The target is a secreted protein from Legionellales, possibly a single domain of it.

Target sequence: MKLKSLLFVCCLGLLTSAFAENRHFHPQANNPTAKAADAKSAAKSAKLPGYCEIEIINSSYDNVRVYGIFDDGTTLTPFNIYRYEGPHYVDLFYYGYCHAGMNLYIDTFSGYRIYSGYTYVNHTVQIVPYLTNKAKVEITAK

Starting nanobody sequence: QVQLVETGGGLVQPGGSLRLSCTASGFTGPIYFMTWYRQAPGKQRELVAVILVEDGSTNYTDSVRGRFTISRDNTKNMVYLQMNSLKPEDTAVYYCNVNGSDSWGQGTQVTVSS

Predicted structure:
């Protein structure tokens, strides 16, 4: 068995797969599993018209926690976004269609609330430095 | 240490009422929302009701809408579930939860039978 060859391929894959590990889903979302390993399916996903997600970018100097409630009242499993991480995404495709948004809540590890609101699909939640020891959130459409 | 304590369950006849209470303690950081879930024997735990802390808005699963009311004490980490017009299918162990966390109490049993 040639494990050494697998290690070399794994290093190249890490640069491209980091974003896949930062996606968060509705508990009842059926990930089609479909053809993610299929190169055509991966390309189609990247080219689909219209995203069905909220992008969350931590550009602050603090670590943050994200909480939420989907439109059907189901709760998002809380997750952390450490400083210097790449973007995280919350997928809003469930029950067979793309939902309009969700309630999101974001605090810092120090316990300071920085965001509470209904966040529309295909928007970016960017967490930026604000005043010396605080952060704030800016929302933009994609 | 995080603790969730549910009380107020019991045996009640169909059409009756019960009021559940939940006390949450040991949490660090803000509380954004509180929820009630229920689990009947042999079934998955299901959402019943949610209340947002900031503005008090609520939502319910369809099977209880109009019969159950979630509320909270604005000054405390307590949440309530007023259950009216109870049906046998409401029989379950009821659990509260905070912020969608993985912390759970022992729950309180609600039994609706004639």

All structures and effects on binding described here come from computational prediction, not from experiment.

The first variant makes the edit F33L in the binder's CDR1 (numbering is sequential along each chain). Phe33 rests against the target's Gly68, Ile69, Thr75 and Tyr105. The edit is computed to be unfavorable, so the starting design remains the template, meaning the best design so far. No reliable binding pose emerges, perhaps because leucine cannot cover the surface that the flat ring does.

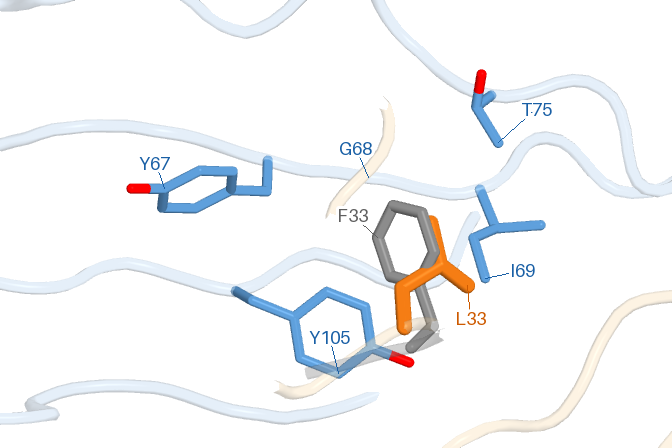
F33L overlaid on the template's pose, with the old side chain in gray, the new in orange, and target residues including Ile69, Thr75 and Tyr105 in blue. Each close-up shows one of several predicted models, with close polar atoms joined by dashes; the text follows the consensus of the predictions, so the two can differ.

L52Y, in CDR2, replaces a leucine that touches the target's Ile69. This is computed to be unfavorable, and the nanobody can no longer be placed with confidence. A longer ring with a polar tip may fit poorly against that aliphatic side chain.

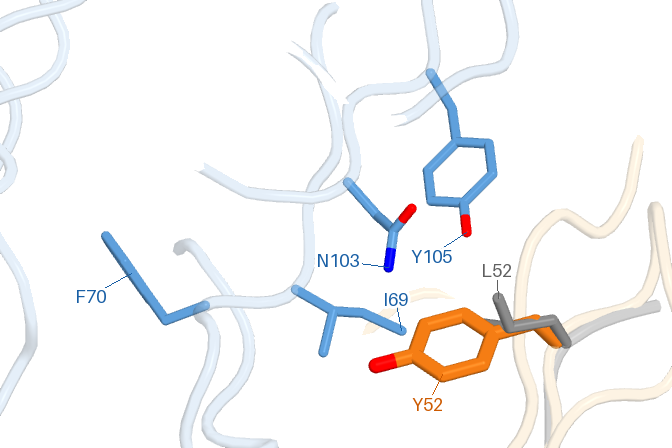
L52Y overlaid on the template's pose, near target Ile69, Asn103 and Tyr105.

Y32L alters a CDR1 tyrosine that lies against the target's Tyr67, Tyr105, Asp107 and Arg113 and hydrogen-bonds to Asp107. The computed effect is unfavorable, with no dependable pose. Leucine lacks both the ring and the hydroxyl, and either loss could matter.

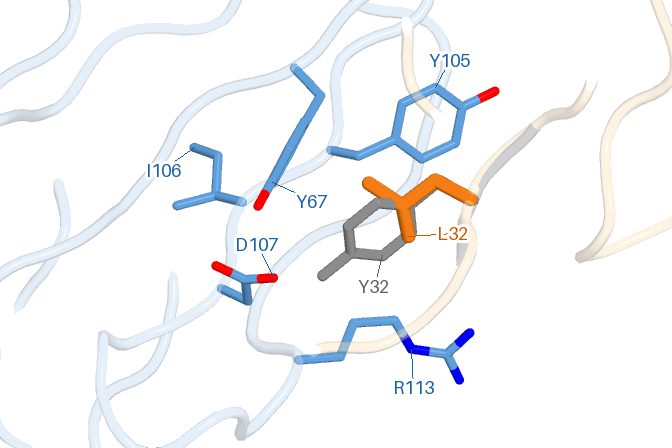
Y32L superimposed on the template, among target Tyr67, Tyr105, Asp107 and Arg113.

In CDR3, N99M exchanges an asparagine that contacts the target's Tyr67 for methionine. The exchange is computed to be unfavorable. The binding geometry becomes uncertain, which suggests that a longer, greasier side chain does not automatically suit an aromatic neighbor.

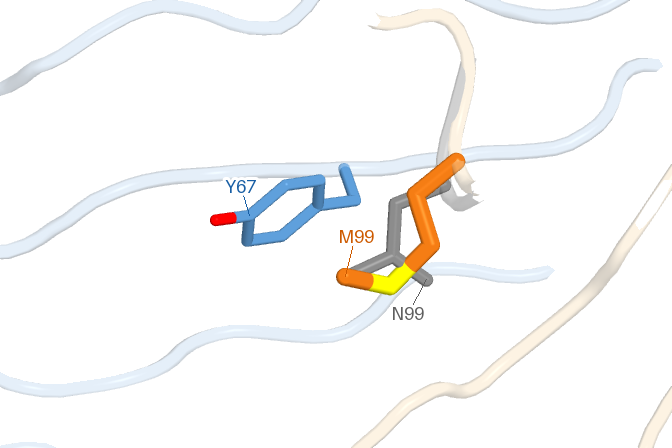
N99M beside target Tyr67.

N99K puts lysine in place of the same asparagine, next to target Tyr67. It too is computed to be unfavorable and yields no trustworthy pose. Lysine and methionine are both long and flexible, so the position may prefer something compact.

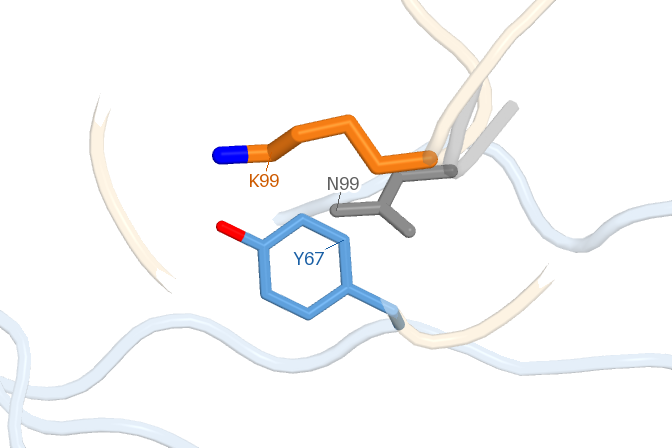
N99K overlaid on the template's pose, beside target Tyr67.

The next variant combines Y32R and F33G. Both original rings touch target Tyr105, with Tyr32 also reaching Asp107 and Phe33 reaching Ile69. Together the edits are computed to be unfavorable, leaving the pose unresolved. Arginine could in principle pair with Asp107, but removing both rings probably costs too much packing; the separate effects are unknown.

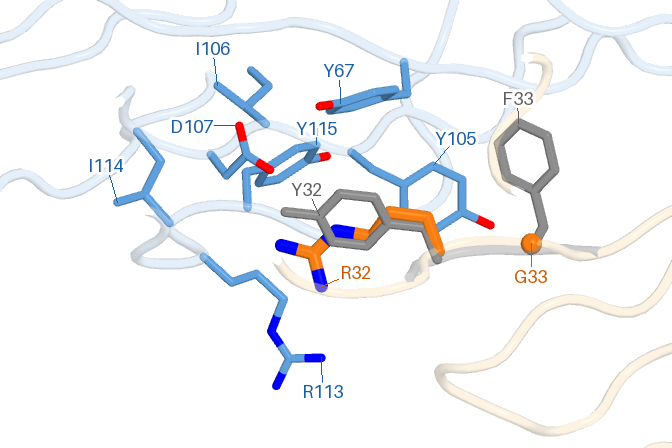
Y32R and F33G superimposed on the template, near target Tyr67, Tyr105, Asp107 and Arg113.

Y32P substitutes proline for the tyrosine that hydrogen-bonds to target Asp107. The result is computed to be unfavorable, without a convincing placement. Proline gives up the aromatic ring and hydroxyl, and it may also distort the CDR1 backbone.

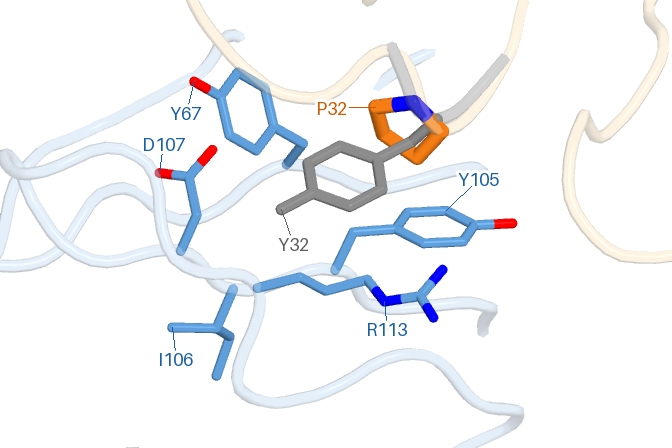
Y32P overlaid on the template's pose, facing target Tyr67, Tyr105 and Asp107.

S101E changes a CDR3 serine that has no consistent contact with the target. This edit is computed to be strongly favorable and enters the template. Glu101 forms a salt bridge with target Arg65 and leans on Pro78. Its added length and negative charge likely let it engage a basic residue that serine left unused.

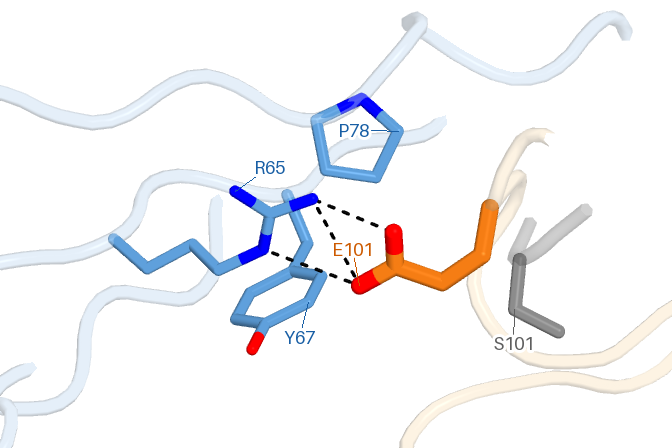
S101E with target Arg65, Tyr67 and Pro78.

F33L is now made on the Glu101 template, again replacing the ring that meets target Gly68, Ile69, Thr75 and Tyr105. It is computed to be strongly unfavorable, and no reliable pose remains. The new salt bridge apparently cannot stand in for the ring's packing.

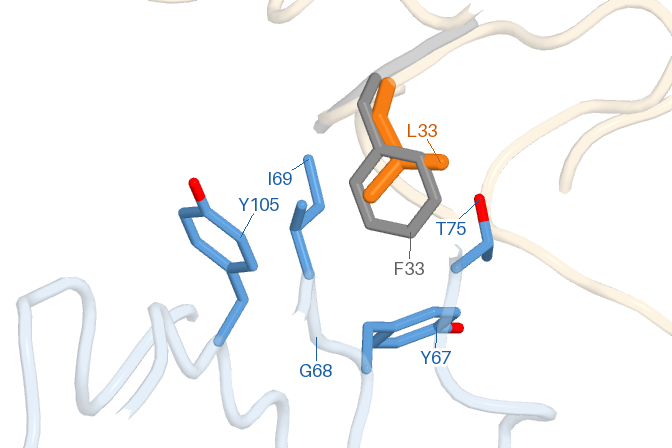
F33L among target Gly68, Ile69, Thr75 and Tyr105.

Y32N and T35G come together in CDR1. Tyr32 contacts target Tyr67, Tyr105 and Arg113 and bonds to Asp107, while Thr35 only grazes target Thr75. The pair is computed to be strongly unfavorable, with the nanobody's position in doubt. Earlier variants make the lost tyrosine a plausible cause, though glycine may also loosen the backbone.

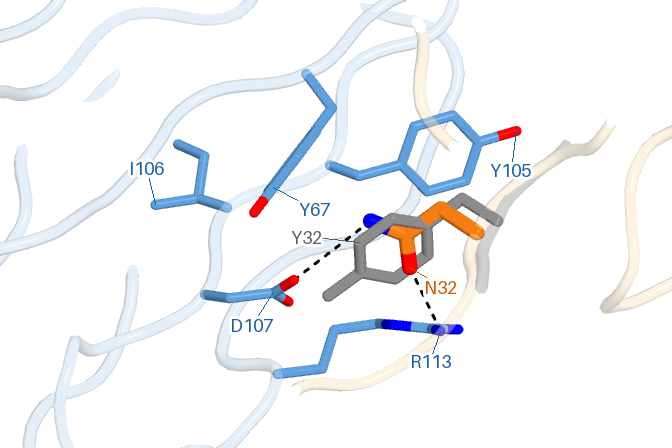
Y32N near target Tyr67, Tyr105, Asp107 and Arg113.

Another variant pairs F33I with N59Q. Phe33 covers the target patch around Ile69 and Tyr105, and Asn59 in CDR2 brushes the target's Asp71, Asp72 and Gly73. The computed outcome is strongly unfavorable, and the pose is unsettled. Isoleucine may be as poor a substitute for the ring as leucine, but a contribution from Gln59 cannot be excluded.

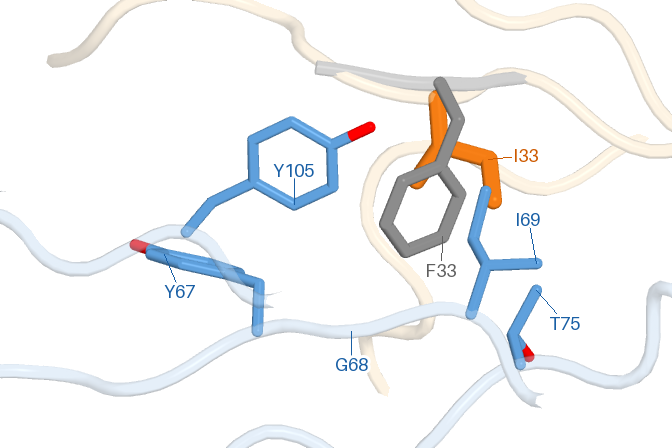
F33I superimposed on the template, against target Ile69, Thr75 and Tyr105.

N99V places valine where asparagine meets target Tyr67. This is computed to be strongly unfavorable, with no credible pose. Valine is compact, so length alone cannot explain the results at this position. All three replacements remove asparagine's amide, whose polarity or backbone preferences may help shape CDR3, although the contacts do not show this.

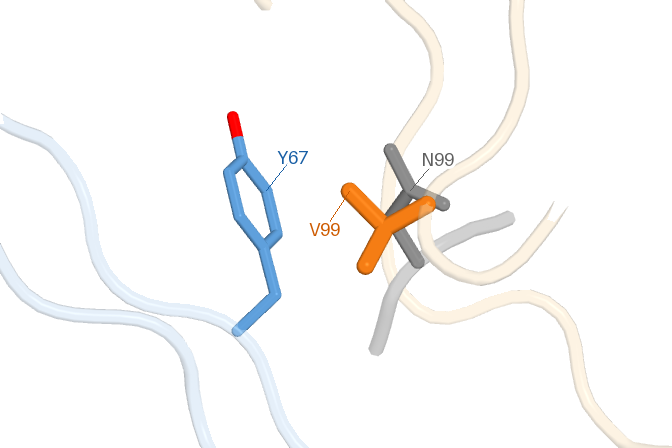
N99V next to target Tyr67.

T35I and L52A enlarge a residue that skims target Thr75 and shrink one that rests on target Ile69. The combination is computed to be strongly unfavorable. With no firm pose to inspect, crowding at binder position 35 and lost packing at 52 both remain possible causes.

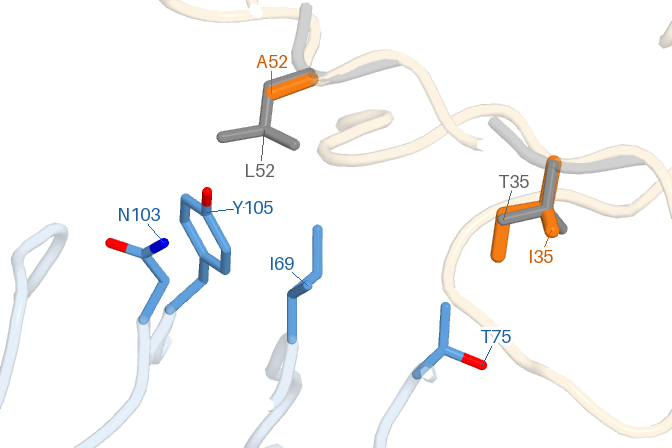
T35I and L52A overlaid on the template's pose, near target Ile69, Thr75 and Tyr105.

L52I is accompanied by G100A. Leu52 contacts target Ile69, whereas Gly100 in CDR3 makes only glancing contact with the target stretch from Thr75 to Pro78. The variant is computed to be favorable, and both edits join Glu101 in the template. Ile52 keeps the Ile69 contact and Ala100 settles against Pro78, while binder Phe33 loses touch with target Gly68, and binder Leu47 with target Gly73. Alanine's methyl may add packing and steady the loop, but neither edit is tested alone.

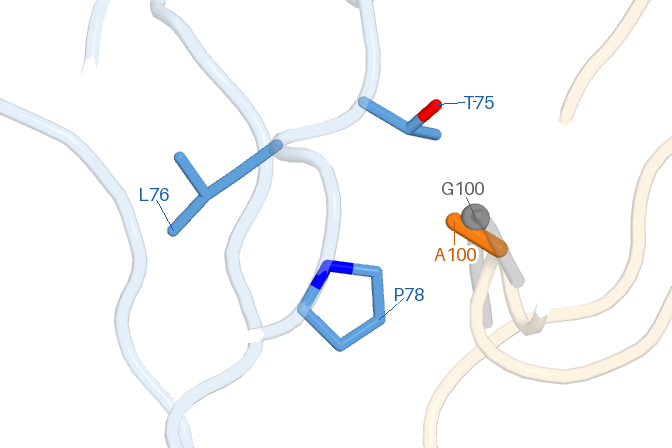
G100A alongside target Thr75, Leu76 and Pro78.

E54G removes a CDR2 side chain that hydrogen-bonds to target Ser116 in the current template. The edit is computed to be roughly neutral and is not kept. Gly54 makes no lasting contact; elsewhere, binder Phe33 gains contact with target Tyr67 and binder Pro30 parts from target Gly111. The hydrogen bond may be worth little, or these shifts may offset its loss.

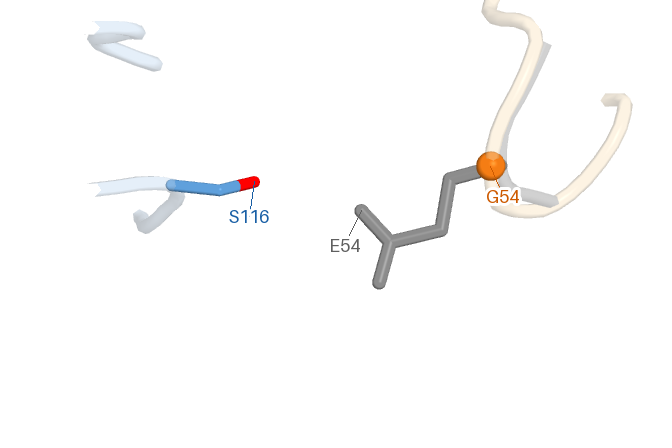
E54G near target Ser116.

P30I replaces a CDR1 proline that sits against target Gly111. It is computed to be favorable, and the template takes it on. Ile30 lies against the target's Tyr112 and Arg113 instead. The branched side chain probably buries more nonpolar surface along the tyrosine ring and the hydrocarbon stem of the arginine.

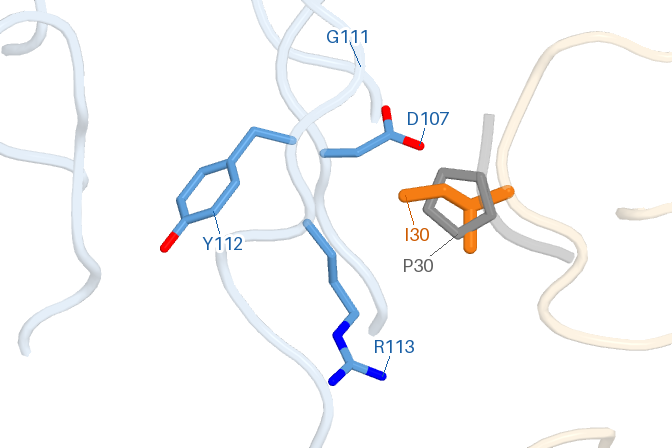
P30I with target Gly111, Tyr112 and Arg113.

N59S shortens an asparagine that by now rests on target Gly73. The computed effect is about neutral, so the template keeps Asn59. Ser59 scarcely reaches Gly73, suggesting that this contact contributes little.

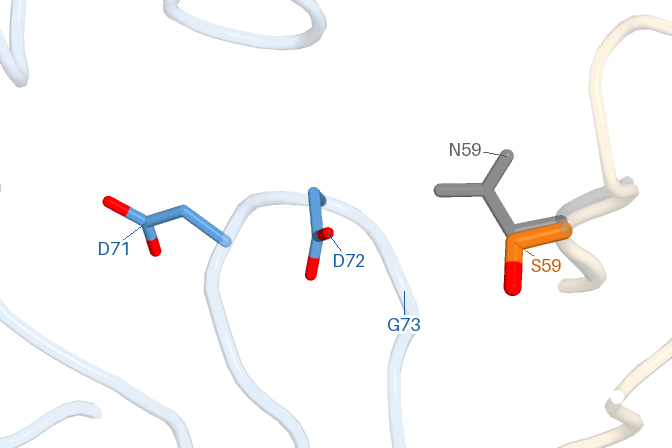
N59S beside target Asp71, Asp72 and Gly73.

The best design overall carries P30I, L52I, G100A and S101E. It is computed to be strongly favorable relative to the start, and its interface is predicted with confidence.

Final sequence: QVQLVETGGGLVQPGGSLRLSCTASGFTGIIYFMTWYRQAPGKQRELVAVIIVEDGSTNYTDSVRGRFTISRDNTKNMVYLQMNSLKPEDTAVYYCNVNAEDSWGQGTQVTVSS

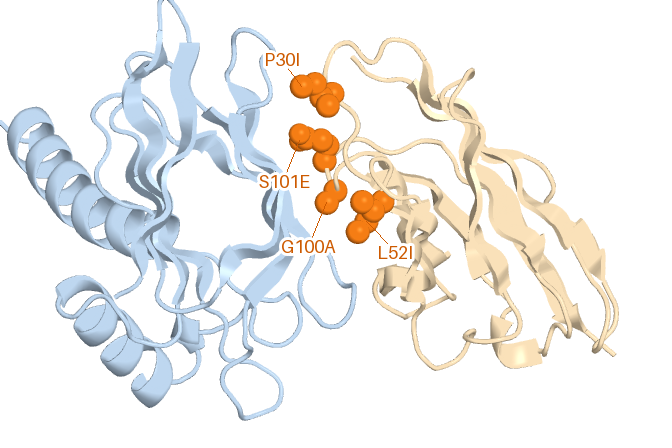
The final complex, with the target in pale blue, the binder in pale orange, and side chains that differ from the start as orange spheres.

Against this target, the predictions favor a binder with two aromatic residues in CDR1. Tyr32 covers target Tyr67, Tyr105 and Arg113 and hydrogen-bonds to Asp107, while Phe33 meets target Tyr67, Ile69, Thr75 and Tyr105. They also favor keeping the binder's Asn99 beside target Tyr67. Framework Tyr37 hydrogen-bonds to target Thr75, though no variant tests its importance.

Around this core, the clearest predicted gain comes from glutamate at binder position 101, within reach of target Arg65. A branched hydrophobic residue at 30 suits target Tyr112 and Arg113, and isoleucine at 52 with alanine at 100 is favored as a pair, facing target Ile69 and Pro78 respectively. Binder positions 54 and 59 appear to tolerate smaller side chains. The predictions argue against removing either CDR1 ring, putting tyrosine at 52, or trading Asn99 for a hydrophobic or positively charged residue.